# Reviewing a minibinder against a RES family NAD+ phosphorylase

The target is a RES family NAD+ phosphorylase from Pseudomonadota.

Target sequence: MPAEEVPERWYRARIQSGADPYPPIEMMAPPKHLASHGRANPAGIPYLYLASTALTAVSEVRPHTGELASVAEFLVPAGLKIVDLRHPKSSVSPFMLSDEGEISMLRGDIEFLEKLGDELTRPVLPRSAAFDYIPSQYLCEYVKVCGFDGVMYRSSVGDGVNLALFNPALALAGPIRTQLVSRVVVNLA

Starting binder, 87 residues: SESMKEYMAGFSDYVLDKYEESIDEFEREFESGSISDEDLEEDVQAVIIRINEFWPDYNEKQKKKGRKLLDRLYDLLEKVEERIRRR

Backbone model:
């Protein structure tokens, strides 16, 4: 899947315990021994999870109104191979549909990509994460083995987009700012 | 792609194997009391839901394993609920 629609600027947030922002090292992906299960990563293998906006990044860490968040900017270079799981059907180029065999392979790829996108976006309670992330971790491993640098998927907690980078070193850390969580909105289905 | 289809063929086996490991741990947690019965009840129910959600993807061998895992989960769920009632 081409990376041409991947934004360059991304955000990561952590809830502060006091008035001081987290230092830069603590805004990076965790070290191996502290890497817990993530939507895309198994325990012990840290990926870097970023959001398309500061609002989405803060929403992902489930803040309370009145808390302070450290929000770090990251630059993700152009040219990374990112699978776009927001709209998997739109990721298939018409130029690739040249015969019946290629059409069948692309349809199989679409079904895989839709399943992965659904699993990555699935709302998950923190308590059940170890069980609910098992399918998405399996599916993401295939993407990583195929040589992609990450996956981009819709947020389950906001309107924005998430990016999981399999190699955290590919993102360039930028400034960190403290922001106040002034309002939290709950939407019901 | 053919390699993707091979990888997806392993999906159900992988998921069922991992849930079997989870069930082994739930049974240990029930005996040890290392988590609350209410939390264990929620964990058991979550795995039941996920095993059933993938049921259309299972072949006959996988359905046989899935039924065995569900039997273990429902047996454990009954035990947990009984212990909650007796408190």

The site is mostly helical. The target's F112, F131, I134, P135, Y138, L139 and Y142 offer nonpolar surface, alongside charged residues including K115, E119, R122, R127 and D132. The binder meets it with helices 1 and 2. The structures and binding effects described here, however plausible, are computed rather than measured. The starting design is the first lead.

## 1. K5I and Y19H

As a variant of the current lead, the K5I and Y19H design is predicted to be a much weaker binder. It has no reliable pose. In helix 1, K5 makes no lasting target contact, while Y19 lies against the target's F131 and I134 and hydrogen-bonds to the F131 backbone. Shorter, more polar histidine may fill neither role, though K5I could also contribute.

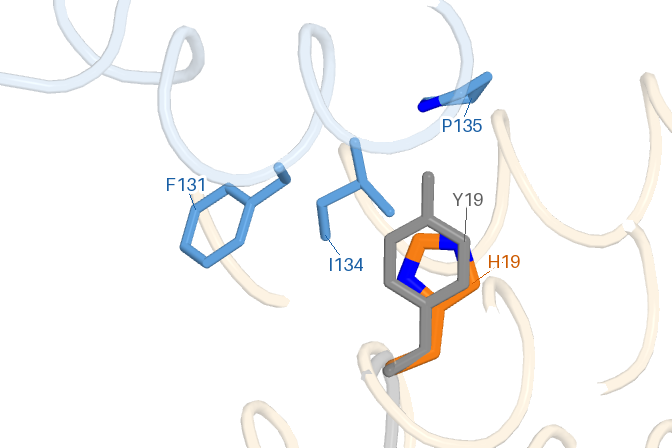
Y19H near target F131, I134 and P135, with the old side chain gray, the new one orange and target residues blue. Dashes in these pictures mark polar contacts in a single prediction; the text follows the consensus of the predictions, so the two can differ.

## 2. L40E and F54K

In the model, L40E and F54K render the binder far less sticky toward the target. No dependable pose emerges. In helix 2, L40 only grazes the target's R127, whereas F54 rests on its P135. Lysine would replace that nonpolar contact with a charge near the target's K115, and glutamate at 40 might disturb the binder's own fold.

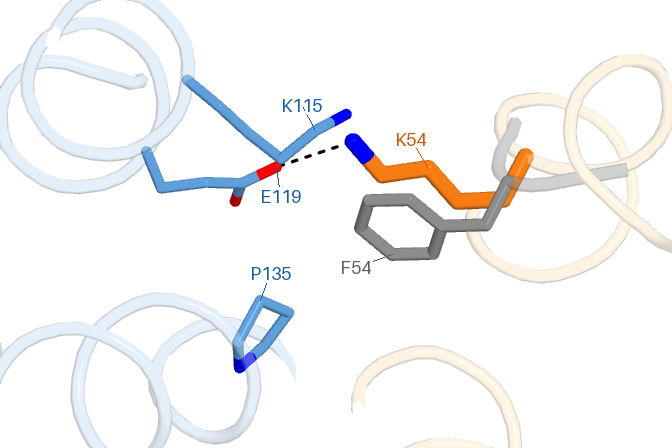
F54K with target K115, E119 and P135.

## 3. L40V and R50L

Carrying L40V and R50L, the binder is expected to attach much less firmly. Its placement becomes uncertain. In the lead, helix 2's R50 forms salt bridges with the target's E119 and D132 and hydrogen-bonds to the D132 backbone, despite lying against the positive R122. Leucine can make none of these polar links, which seems likelier to matter than trimming the marginal L40.

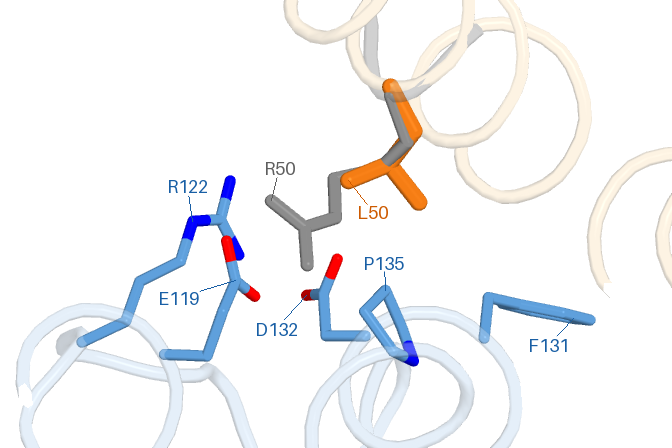
R50L, laid onto the earlier design's pose, with target E119, R122, F131, D132 and P135.

## 4. S3K

S3K yields a weaker predicted binder than the current lead. S3, in the loop before helix 1, hydrogen-bonds to the target's Y142, which lysine merely brushes. The binder's Y7 also loses its hydrogen bond to the target's Y138 backbone, suggesting that the small serine helps seat this end of the helix.

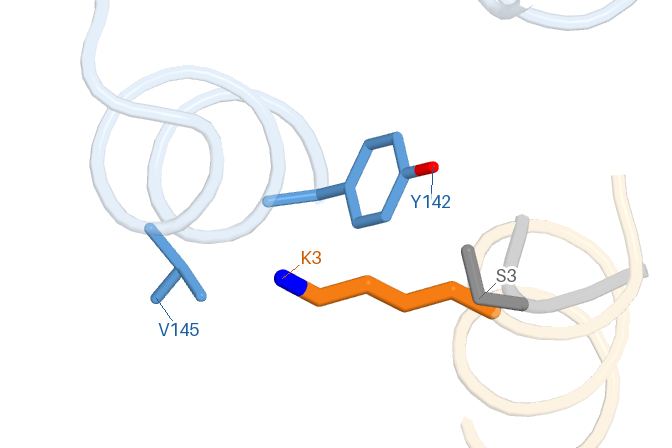
S3K beside target Y142 and V145.

## 5. F11H and D43E

F11H and D43E leave the binder far less sticky in the prediction. It finds no convincing position on the target. F11, in helix 1, nestles among the target's K115, P135, Y138 and L139, a largely nonpolar setting that probably suits histidine poorly. Glutamate keeps the charge with which helix 2's D43 pairs with the target's R127, but alters its reach.

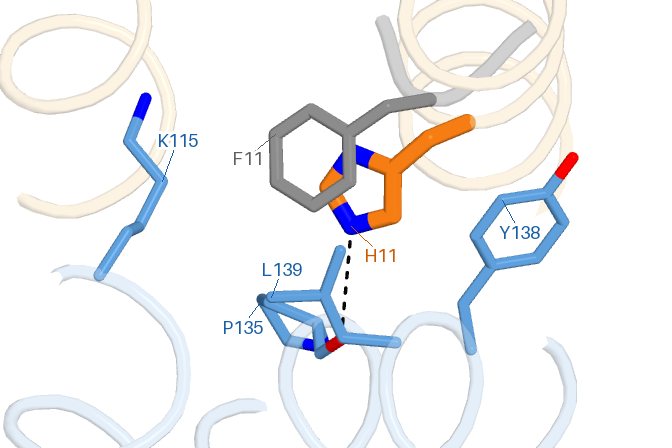
F11H among target K115, P135, Y138 and L139.

## 6. Y7I and F11Y

With Y7I and F11Y, the modelled binder holds on much less firmly. No pose can be trusted. The lead's Y7 lies against the target's Y138 and Y142 and hydrogen-bonds with Y138. Isoleucine gives up its ring and hydroxyl, while tyrosine at 11 may force a hydroxyl into nonpolar surroundings. Either could be responsible.

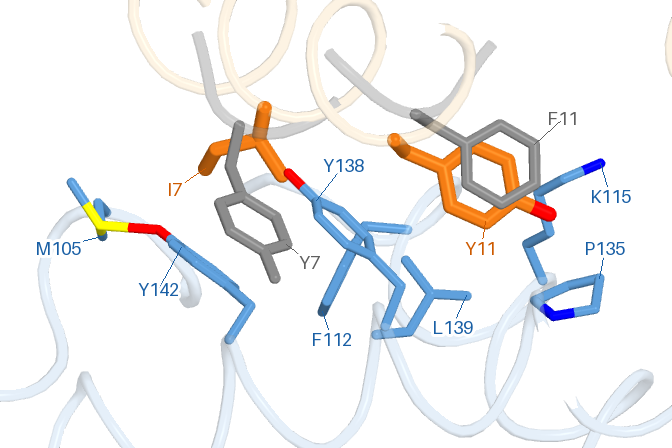
Y7I and F11Y with target residues including F112, P135, Y138, L139 and Y142.

## 7. M4Y

The M4Y variant is computed to be a weaker binder than the current lead. M4, at the start of helix 1, contacts the target's D109, F112 and Y142. Tyrosine keeps these neighbors and hydrogen-bonds to D109, but the backbone hydrogen bond to Y142 disappears. The bulky ring may shift the helix end, at a cost the new bond does not repay.

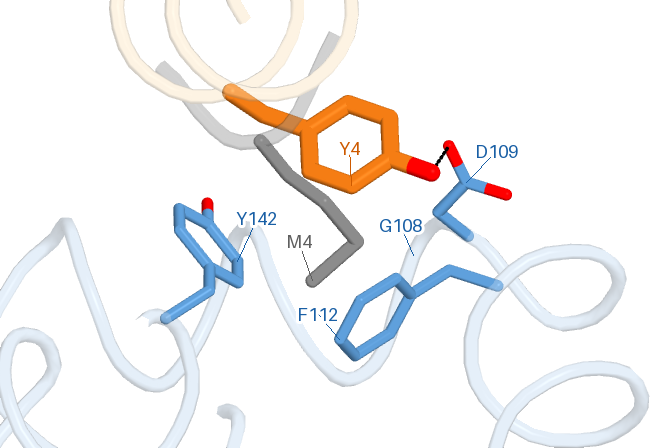
M4Y with target G108, D109, F112 and Y142.

## 8. E2M and E42Q

Together, E2M and E42Q make the modelled binder stickier toward the target. E2, in the opening loop, has no persistent target contact, whereas M2 hydrogen-bonds through its backbone to the target's Y142. In helix 2, residue 42 skims the target's R127 both before and after. The new bond or the removal of negative charge may help, but neither change is tested alone. Both carry forward into the new lead.

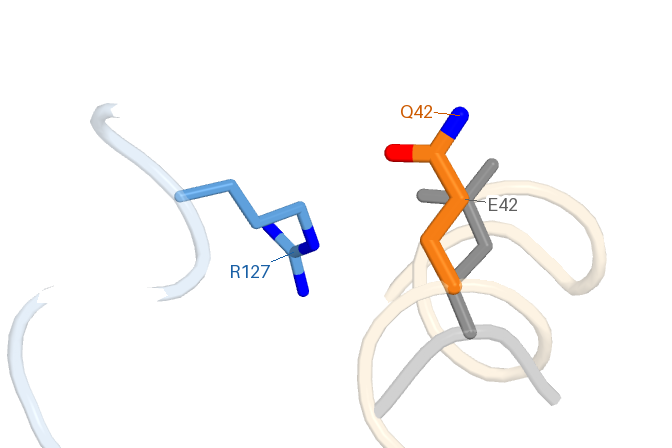
E42Q beside target R127.

## 9. V47L

Carrying V47L, the binder is predicted to attach more firmly. Both side chains reach from helix 2 to the target's F131, and the binder's F54 now also meets the target's E119. Leucine is longer than valine and better suited to a helix, so it may cover the aromatic ring more snugly and steady helix 2. V47L joins the lead.

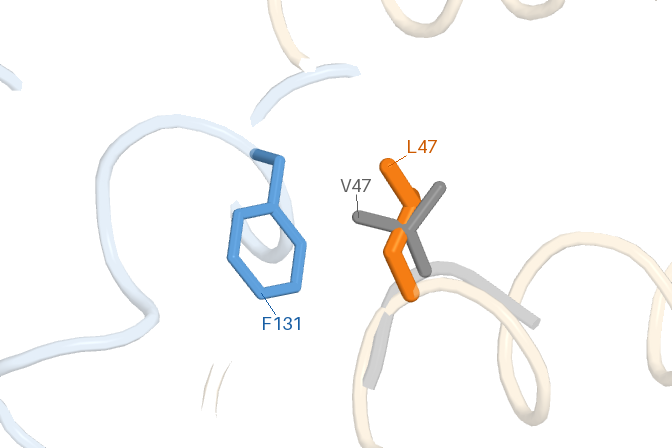
V47L beside target F131.

## 10. L47M and R50A

Relative to the current lead, L47M with R50A gives a much weaker predicted binder. Methionine still contacts the target's F131, but alanine loses R50's hold, including the salt bridges to the target's E119 and D132. The binder's E53 also ends up near the like-charged E119. As in trial 3, the result suggests that arginine is needed between these acids, although both trials include another change.

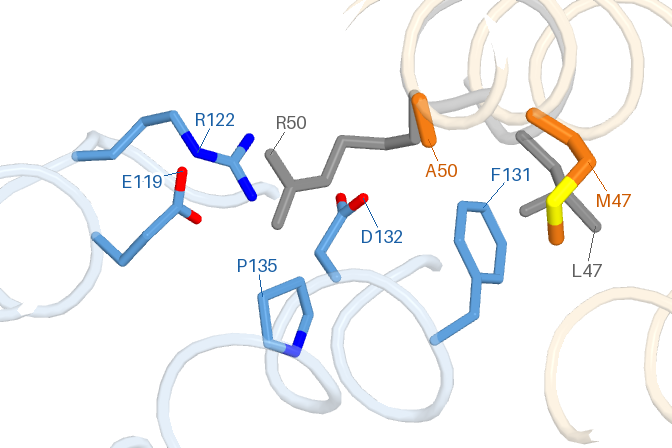
L47M and R50A with target E119, R122, F131, D132 and P135.

## 11. D43L and L47T

D43L and L47T render the binder far less sticky in the model. Leucine at 43 trades the salt bridge to the target's R127 for contact with R127, S128 and F131, while small, polar threonine at 47 hardly reaches F131. The binder's R50 and F54 lose packing against the target's D132 and E119, respectively. Helix 2 seems to loosen, outweighing a new backbone hydrogen bond from the binder's F11 to the target's Y138.

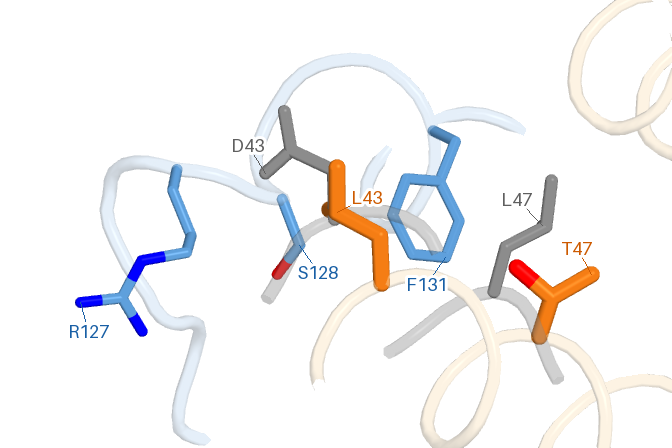
D43L and L47T with target R127, S128 and F131.

## 12. Y7H and F11Y

With Y7H and F11Y, the binder is expected to grip much less firmly. The model cannot place it reliably. Histidine retains a ring at 7 but offers less nonpolar surface to the target's Y138 and Y142. F11Y is shared with trial 6, which casts suspicion on its hydroxyl, but both trials also remove Y7.

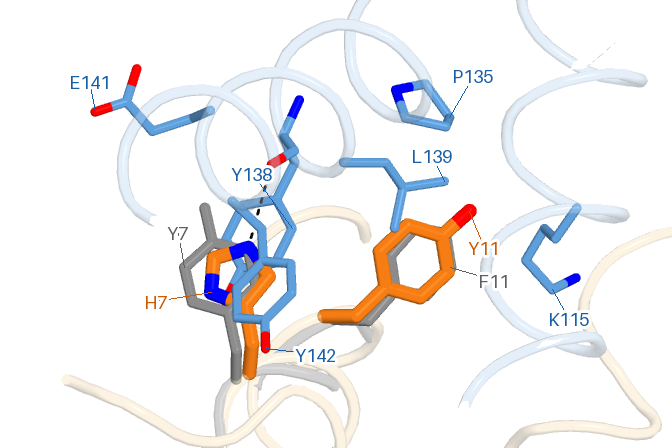
Y7H and F11Y with target K115, P135, Y138, L139, E141 and Y142.

## 13. M4P and F54L

As a variant of the current lead, the M4P and F54L design is a stronger predicted binder. Proline gives up M4's backbone hydrogen bond to the target's Y142, yet keeps contact with D109, F112 and Y142 and adds M105. Its compact ring suits the start of a helix, and its fit shows that losing this bond cannot by itself explain M4Y.

Leucine at 54 meets the target's E119 and P135 only lightly. The binder's R50 shifts its packing from D132 to P135, and F11 gains a backbone hydrogen bond to Y138. Credit cannot be divided, and both changes enter the lead.

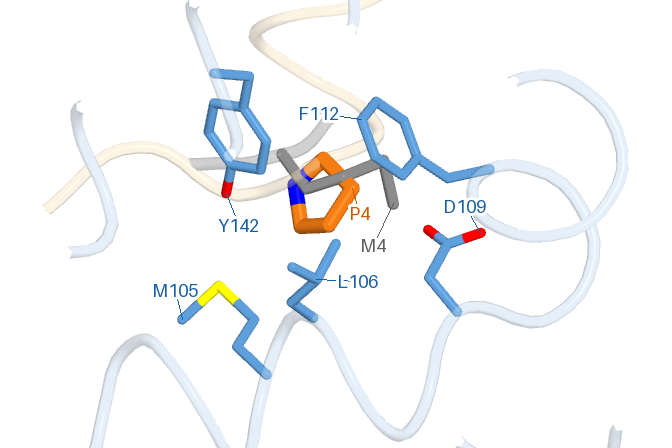
M4P with target M105, L106, D109, F112 and Y142.

## 14. M8L and F11V

M8L and F11V make the binder far less sticky by prediction. In helix 1, leucine at 8 keeps the target's F112 and K115 but exchanges L139 for E111. Valine at 11 retains P135 and Y138 but loses K115, L139 and the backbone hydrogen bond. The binder's R50 also leaves P135. Neither new side chain reaches L139, so the nonpolar center is probably underfilled, despite a new backbone hydrogen bond from the binder's K5 to the target's D109.

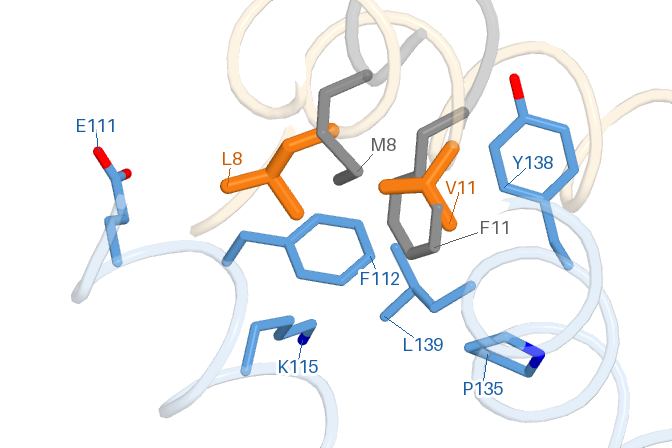
M8L and F11V with target E111, F112, K115, P135, Y138 and L139.

## 15. V15M

Carrying V15M, the binder is computed to attach less firmly. V15, in helix 1, sits against the target's I134 and P135. Methionine extends to Y138 as well, but the binder's Y19 loses its hydrogen bond to the target's F131 backbone. The longer side chain may push the neighboring turn out of position.

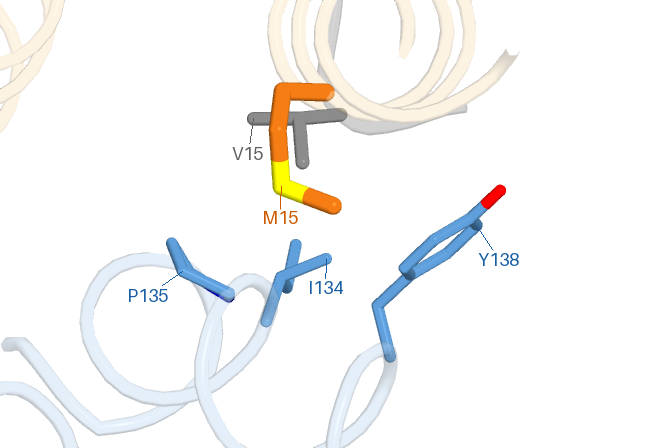
V15M with target I134, P135 and Y138.

## 16. D43Q

The D43Q variant is predicted to bind about as well as the current lead. Glutamine gives up the salt bridge to the target's R127 and only brushes R127 and F131, while the binder's F11 loses its backbone hydrogen bond to Y138. The contacts do not explain this tolerance, though the binder's D39 offers R127 another partner. The lead keeps D43.

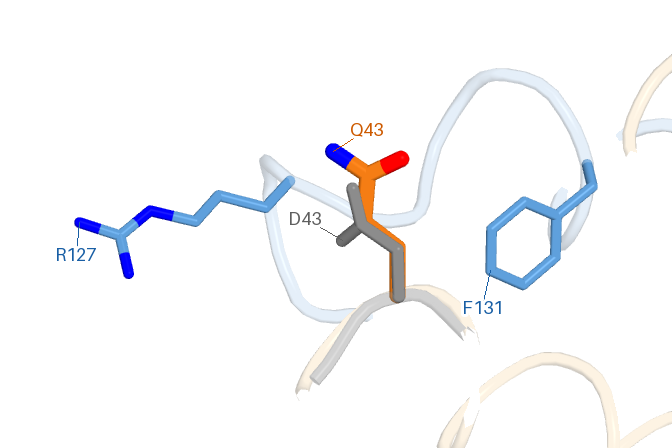
D43Q with target R127 and F131.

## The resulting design

The best design is the lead from trial 13, carrying E2M, M4P, E42Q, V47L and F54L. It is predicted to bind far better than the start, with a confidently modelled interface.

Final sequence: SMSPKEYMAGFSDYVLDKYEESIDEFEREFESGSISDEDLEQDVQALIIRINELWPDYNEKQKKKGRKLLDRLYDLLEKVEERIRRR

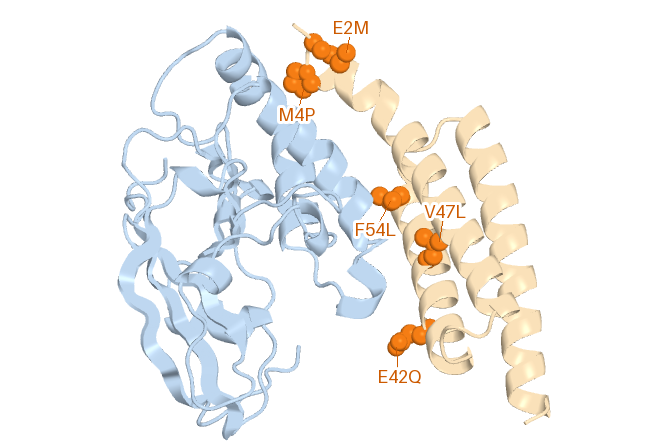
The final complex, with the target pale blue, the binder pale orange and side chains that differ from the start as orange spheres.

## What this target wants

Along helix 1, the predictions favor closely fitted nonpolar side chains: aromatic Y7 against the target's Y138 and Y142, M8 and F11 reaching its L139, compact V15 against its I134 and P135, and Y19 bonding to its F131 backbone. Every replacement of F11 fares much worse, though always alongside another change. At the helix's start, they favor serine at 3 and accommodate proline at 4.

Along helix 2, they favor leucine at 47 against the target's F131 and arginine at 50 between its E119 and D132. The binder's D39, E53 and D57 pair with the target's R127, R122 and K115, respectively, but are untested. The salt bridge from binder position 43 appears dispensable, and leucine is acceptable at 54 alongside P4.

The predictions argue against polar or undersized side chains at the nonpolar center, against removing R50, and against lysine at 3, tyrosine at 4 or methionine at 15. An added contact can come with weaker predicted binding when existing ones are disturbed.